# Interface substitutions in an antibody Fv directed at ribosomal protein bL21

The target was bL21, a protein of the large ribosomal subunit from *Protochlamydia amoebophila*. Its site comprised a loop and neighbouring strands.

Target sequence: MYAIIKTGGKQYRVQEGDIIDVELLNTDPGAQVEFGEVLFAFDGAKTQIGKPGIPNFLVYGEVVGTVKGEKVTSLKYKPSHNQCRKWGHRQHYTRVKITGIGSKRKGKEGNHGS

Starting Fv: VH: QVQLVQSGAEVKKPGASVKVSCKAFGYTFTDYSIHWVRQAPGQGLEWVGWIIPNTGETNYAQKFQGRVTMTRDTSISTAYMELSRLRSDDTAVYYCARNLPEDFALMIWGQGTMVTVSS VL: DIQMTQSPSSVSASVGDRVTIACRASESVDINLNWYQQRPGKAPQLLIYAADDLASGVPSRFSGSGSGTDFTLTINSLQPEDFATYYCQQQYSSSATFGGGTKLEIK

Co-folded model of the target and the binder:
Amino acid sequence: MYAIIKTGGKQYRVQEGDIIDVELLNTDPGAQVEFGEVLFAFDGAKTQIGKPGIPNFLVYGEVVGTVKGEKVTSLKYKPSHNQCRKWGHRQHYTRVKITGIGSKRKGKEGNHGS
Amino acid sequence: QVQLVQSGAEVKKPGASVKVSCKAFGYTFTDYSIHWVRQAPGQGLEWVGWIIPNTGETNYAQKFQGRVTMTRDTSISTAYMELSRLRSDDTAVYYCARNLPEDFALMIWGQGTMVTVSS
Amino acid sequence: DIQMTQSPSSVSASVGDRVTIACRASESVDINLNWYQQRPGKAPQLLIYAADDLASGVPSRFSGSGSGTDFTLTINSLQPEDFATYYCQQQYSSSATFGGGTKLEIK
């Protein structure tokens, strides 16, 4: 089964066990997250298409950590710019492991006493 | 101004419980996690756990499982840490801390709450 | 929980010296490593996050490096106000453990 989710203005094709890097989530490593804007899902036989999202359908994940993207340089977009140092910083993203795709899960606690 | 203000010092006997409060000011309380970190006299920092105020989700260091409970009251922007079955080695300063907007690292720290456990 | 080992446990240095402090994780934390400064009687303050990003308001004489299991905090041109204890902290997976600390004493 896979789904297409939209989060942080971007779309991701995901399967359970996938690791994706999304726009920052204000949360912590080990925290449970839910992606509610599911645009598409395919279970190997049947397709669900959102209008724009599939109702009562979630993708679940667990936060792993922070990662950095590529350094942004000004040469391609601003070749004469003298502030490359400020623009050379790397954007931070939240790394998430996809733990489930499907109908809304009930009763799951964030801390399972692990 | 963003700040965390903690409750005052506590003196407890072994076997008792203590509940420390951490009131948030100057930001949307439900947008950031709250961590609890303790420091015994002359010792290093020790992570106790975190709470996500928006959901109430918690995660505790294994050492504290079964003895610590972290809660919050979003109507008064306050987080709580309760430690039960106190022992003398729980004597420490207990800090609450909030993460950065762009990372999990702990940027905003409370002033600390001294908890003394003595017979 | 991931264990964090700091070395040395203490160091004495003079104003103007370059000081390095090491931190080792028991397993990879990728770049999820922070550094804190704690002055006597004060709450900790964030110096470095995500291995090498300087927190707002931190002087440029502080820098961080490393990834995976081995990390370093460097203080260039030590100042009197840098007399403090320094802690590393990992925030990877489901824990947020600290190193044992390094006490920096100024001669």

The loop presented D28 to VH S33 and VH H35, while the strands presented T66, K68 and H92 largely to VL. Numbering runs sequentially along each chain, and residues without a VH or VL label belong to the target. Every structure and binding outcome here came from computation rather than experiment. Each step modified the parent, the best design up to that point.

## 1. VH W50V

VH W50V came out behind in the prediction. In CDR-H2, the tryptophan had rested against D28, G30 and A31. Valine probably could not cover the same surface, although the variant could not be placed reliably.

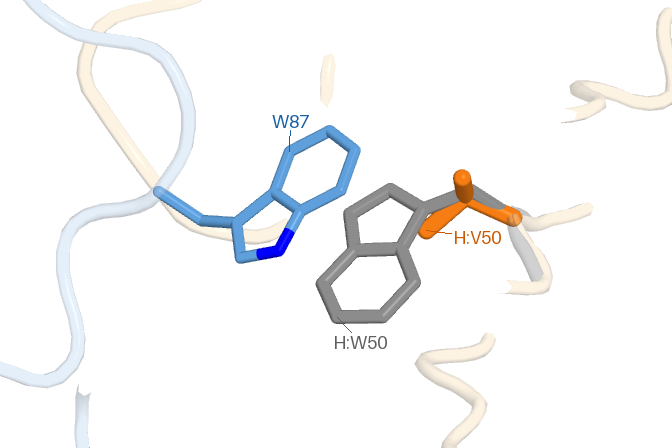
VH W50V near target W87, with the parent overlaid on the new pose (old side chain gray, new orange, target residues blue). The close-ups each come from a single predicted structure, whose polar contacts are dashed; the discussion ignores those that don't recur across predictions.

## 2. VH N99H/P101S/M107E and VL I31L

A weaker binder was expected from VH N99H/P101S/M107E with VL I31L. The three CDR-H3 residues had made no persistent contact, whereas VL I31 in CDR-L1 had lain against T66, V67 and K68. The new pose was uncertain, and no single substitution could be blamed.

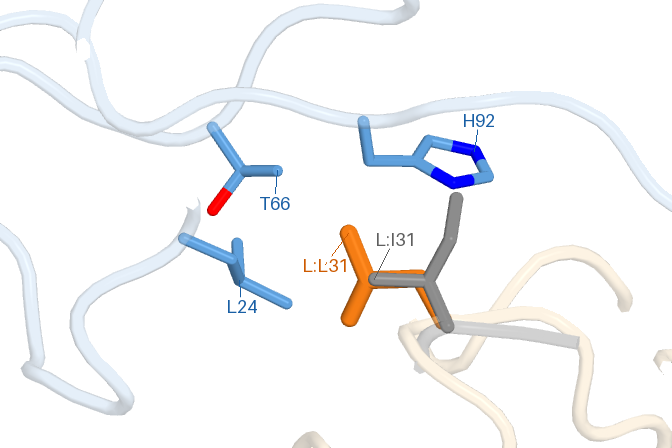
VL I31L with target L24, T66 and H92, the parent overlaid on the new pose.

## 3. VH E102L/F104M and VL Y49V

Combining VH E102L/F104M with VL Y49V put the design behind in the prediction. H92 had been held by the backbone of VH E102 and by framework residue VL Y49, while VH F104 had bridged T27–P29 and G65–T66. Removing two aromatic rings may have cost packing, but no dependable pose emerged.

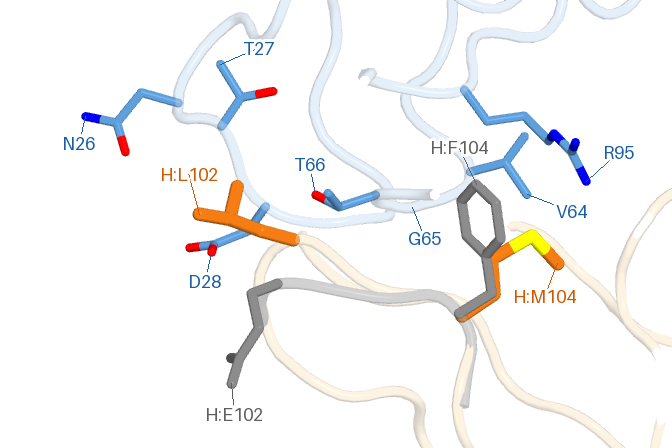
VH E102L/F104M with target N26–D28, V64–T66 and R95, the parent overlaid on the new pose.

## 4. VH F104N

VH F104N came out level in the prediction and was not kept. Asparagine retained contact with P29 and hydrogen-bonded to the T27 backbone, while CDR-H2 gained contacts with the target's C-terminal tail. These gains may have offset the loss of the ring's broader packing.

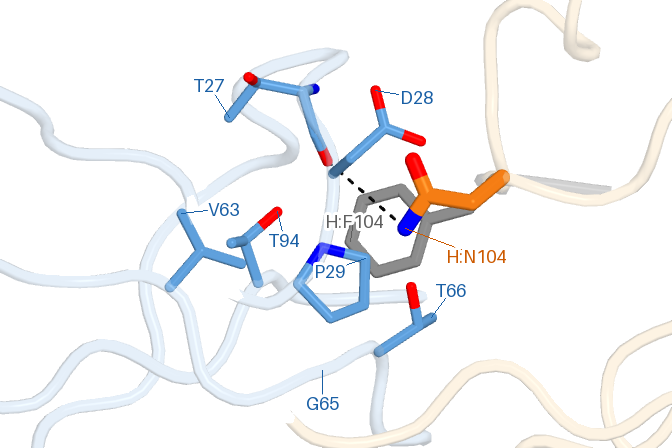
VH F104N with target T27–P29, G65 and T66.

## 5. VH D103E and VL I31S/Q91D/S93G

The variant carrying VH D103E and VL I31S/Q91D/S93G was expected to bind more weakly. VH D103 and VL Q91 had only grazed the target, but VL I31 had covered T66–K68, and VL S93 had formed backbone hydrogen bonds with G30 and V64. Lost packing or a more flexible CDR-L3 could have contributed, though the pose was too uncertain to tell.

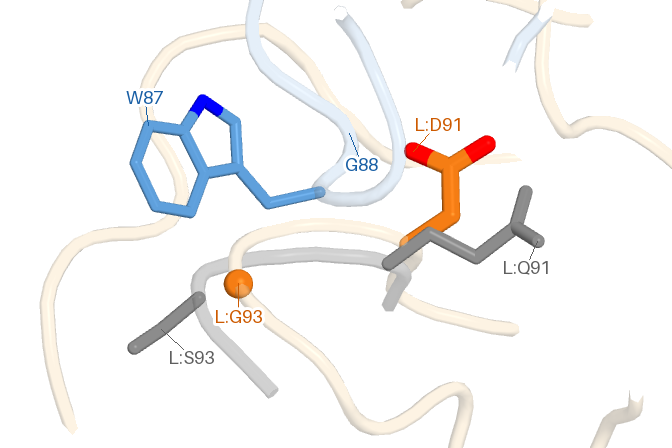
VL Q91D/S93G with target W87 and G88, the parent overlaid on the new pose.

## 6. VH N99K/D103G/F104Y

VH N99K/D103G/F104Y came out ahead in the prediction and became the parent. The longer lysine reached N26 with a hydrogen bond that asparagine had not made. Tyrosine preserved the phenylalanine's packing and added a hydrogen bond to T94, while glycine merely brushed L24. The new polar contacts plausibly helped, but their contributions were not separated.

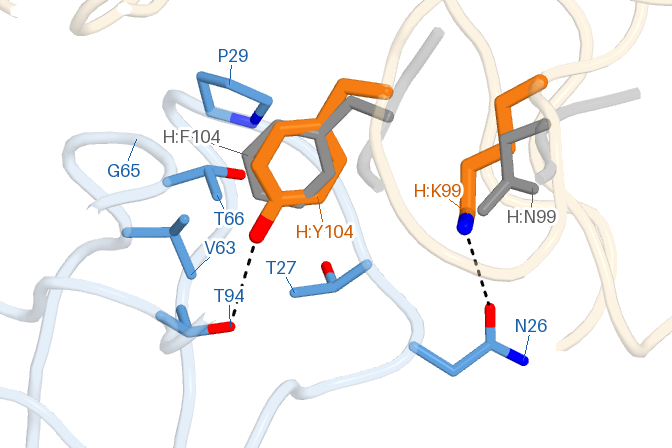
VH N99K/F104Y with target N26, T27, P29, G65, T66 and T94.

## 7. VL N32Y

With VL N32Y, the design fell far behind in the prediction. This CDR-L1 asparagine had fitted against G65 and T66 and hydrogen-bonded to the T66 backbone. A bulky ring probably could not reproduce that close approach to the strand, and no reliable pose was found.

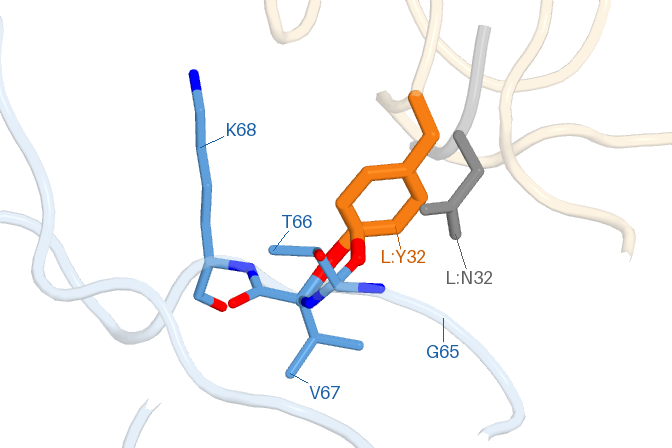
VL N32Y with target G65–K68.

## 8. VH E57Q and VL I31T/A96S

VH E57Q with VL I31T/A96S left predicted binding about the same, so the parent stood. Glutamine preserved the hydrogen bond to the Q32 backbone, suggesting that it needed no charge. The smaller threonine retained only K68, and VL S96 made no lasting contact. VH gained hydrogen bonds to H112, while VL S93 lost its bond to V64.

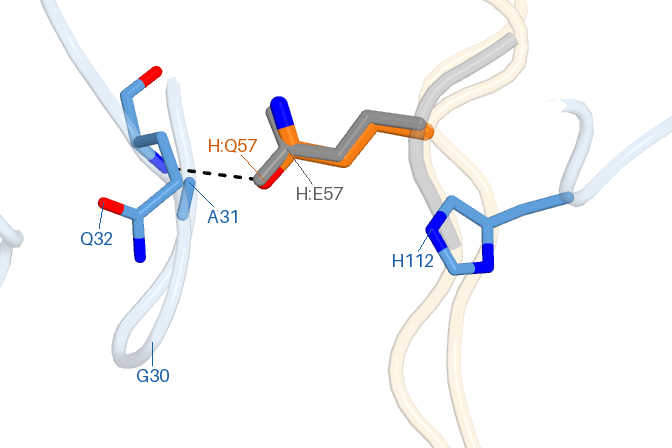
VH E57Q with target G30–Q32 and H112.

## 9. VH E57F

VH E57F was expected to give a weaker binder. Phenylalanine, whose side chain has no polar group, gave up the Q32 backbone bond and lay against E109 and G110 instead. Neighbouring residues also gained contacts with this tail, apparently without compensating.

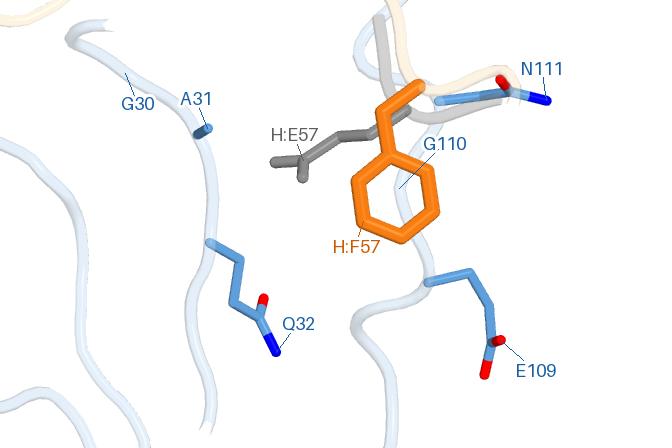
VH E57F with target G30–Q32 and E109–N111.

## 10. VH E57Q/L100S/A105G and VL I31T

The prediction placed VH E57Q/L100S/A105G with VL I31T ahead, and all four were carried forward. The pose shifted, and VH K99 gained a salt bridge to D28 and a hydrogen bond to the T27 backbone. VH Y32 replaced VH D31 at N26, VH Q57 kept the Q32 bond, and VL T31 made no stable contact.

Because the glutamine and threonine had brought no gain in step 8, the smaller CDR-H3 residues may have allowed the rearrangement. Any such effect was probably indirect, since VH S100 only skimmed N26 and VH G105 had no regular partner.

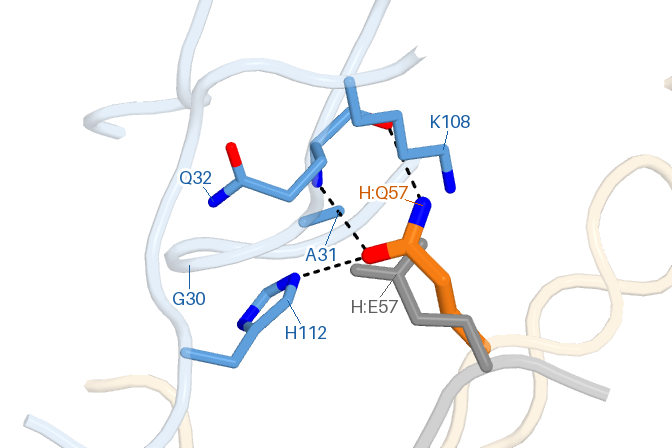
VH E57Q with target G30–Q32, K108 and H112.

## 11. VH G103L/M107D and VL Q91D/S95T

VH G103L/M107D with VL Q91D/S95T roughly matched the parent in the prediction and was set aside. Leucine kept the backbone hydrogen bond that glycine by then made to T66 and added packing against L24 and T66. However, VH K99 and VH Y104 lost bonds to the target backbone. The other three substituted positions had little or no contact.

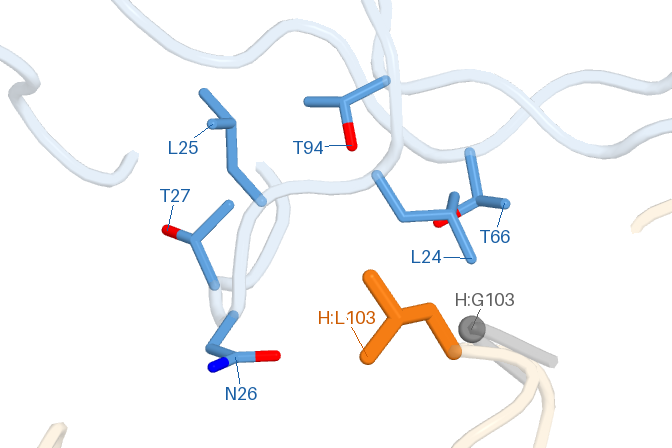
VH G103L with target L24–T27, T66 and T94.

## 12. VH S100T

Weaker binding was predicted for VH S100T. The marginal contact with N26 disappeared, VH Y32 also left N26, and H92 lost its hydrogen bond to VH E102 and its packing with VL Y49. The branched side chain may have altered the conformation of CDR-H3.

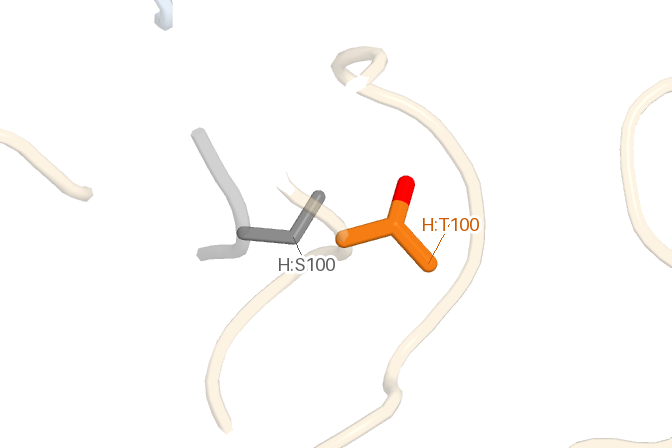
VH S100T, with no target residue close enough to draw.

## 13. VH M107D

On its own, VH M107D came out slightly ahead in the prediction and was retained. Neither residue contacted the target consistently, but VH Y104 gained packing against V67 and a hydrogen bond to the K68 backbone. This suggested a small, indirect adjustment of CDR-H3.

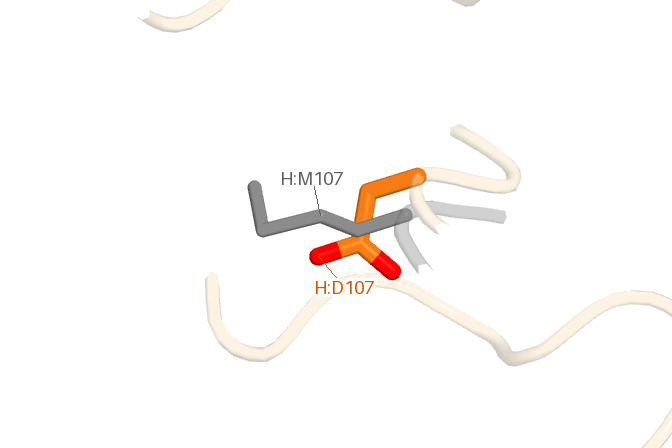
VH M107D, with no target residue within drawing range.

## 14. VH H35R/W50F/E102N and VL Y49S

A much weaker binder was expected from VH H35R/W50F/E102N with VL Y49S. VH H35 had hydrogen-bonded to D28 beside the VH W50 ring, while VH E102 and VL Y49 had held H92. Changing side-chain sizes at both patches may have disrupted their fit, but without a trustworthy pose the cause remained unresolved.

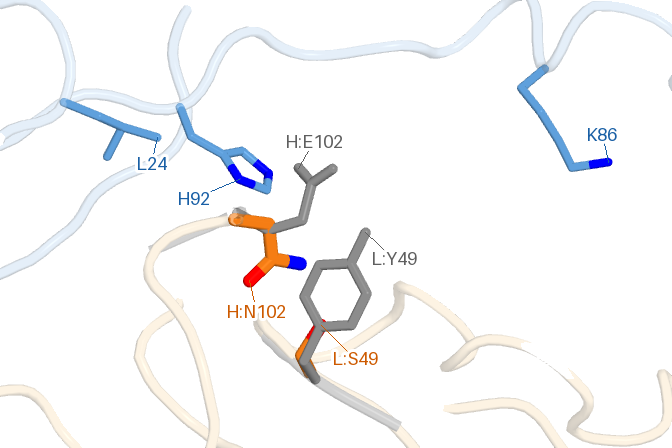
VH E102N and VL Y49S with target L24, K86 and H92.

## 15. VL Q91D

VL Q91D was expected to be a stronger binder and became the parent. Both side chains in this CDR-L3 position only grazed P29, and VH K99 lost its T27 bond, so the contacts did not explain the gain. The step 11 variant differed from this design only by VH G103L and VL S95T, suggesting that one or both had cancelled the benefit.

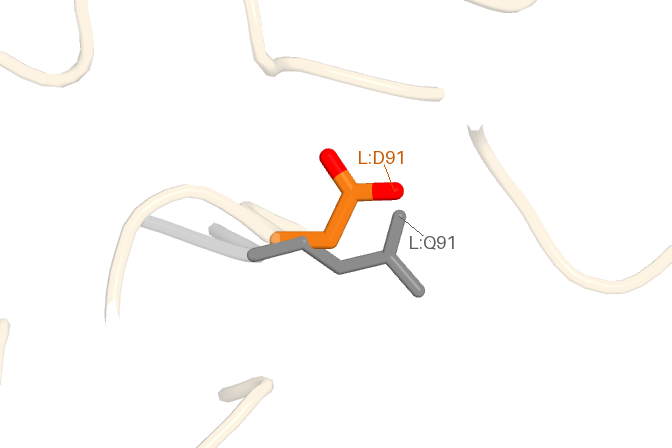
VL Q91D, with no target residue near enough to show.

## 16. VH K99Y/Y104L and VL D53T

VH K99Y/Y104L with VL D53T came out far behind in the prediction. VH Y99 lay against T27 and D28 but could not form the lysine's salt bridge, and VL T53 in CDR-L2 lost the bridge to K68. VH L104 still touched T66 and H92 but lacked the tyrosine's hydrogen bonds to the T66 and K68 backbones. These polar losses probably mattered, though none was tested alone.

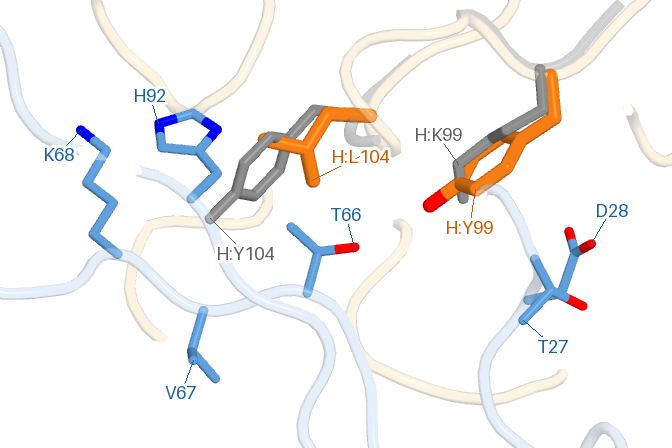
VH K99Y/Y104L with target T27, D28, T66–K68 and H92.

## Final design and predicted preferences

The best design was that of step 15, which carried VH E57Q/N99K/L100S/D103G/F104Y/A105G/M107D and VL I31T/Q91D. Its interface was modelled with confidence, and it came out far ahead of the starting Fv in the prediction.

Final Fv: VH: QVQLVQSGAEVKKPGASVKVSCKAFGYTFTDYSIHWVRQAPGQGLEWVGWIIPNTGQTNYAQKFQGRVTMTRDTSISTAYMELSRLRSDDTAVYYCARKSPEGYGLDIWGQGTMVTVSS VL: DIQMTQSPSSVSASVGDRVTIACRASESVDTNLNWYQQRPGKAPQLLIYAADDLASGVPSRFSGSGSGTDFTLTINSLQPEDFATYYCQQDYSSSATFGGGTKLEIK

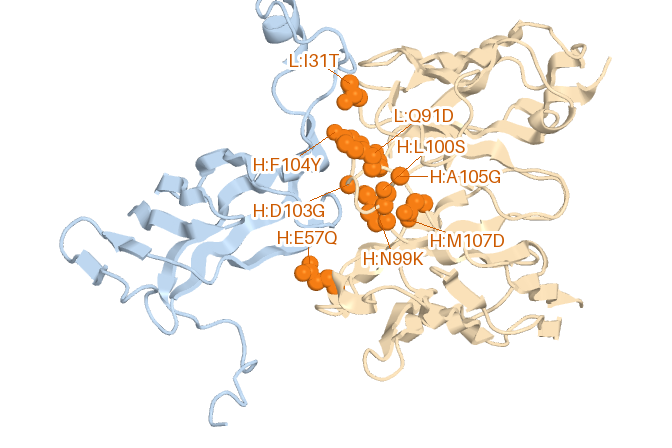
The final complex, with the target pale blue, the binder pale orange and side chains differing from the start as orange spheres.

The predictions favored complementary charges at both ends of the site. VH K99 met D28, supported by hydrogen bonds from VH S33 and VH H35 and the large ring of VH W50, while VL D52 and VL D53 met K68. Exposed target backbone suited hydrogen-bonding side chains: compact VL N32 and aromatic VH Y104 at T66, and glutamine or glutamate at VH position 57 for Q32. H92 was held by VL Y49, VH Y104 and the VH E102 backbone.

Away from close contact, the predictions favored VH S100, VL D91 and, slightly, VH D107. They disfavored valine at VH position 50, threonine at VH position 100, aromatic replacements at VL position 32 or VH position 57, and combined substitutions that removed the partners of D28, K68 or H92.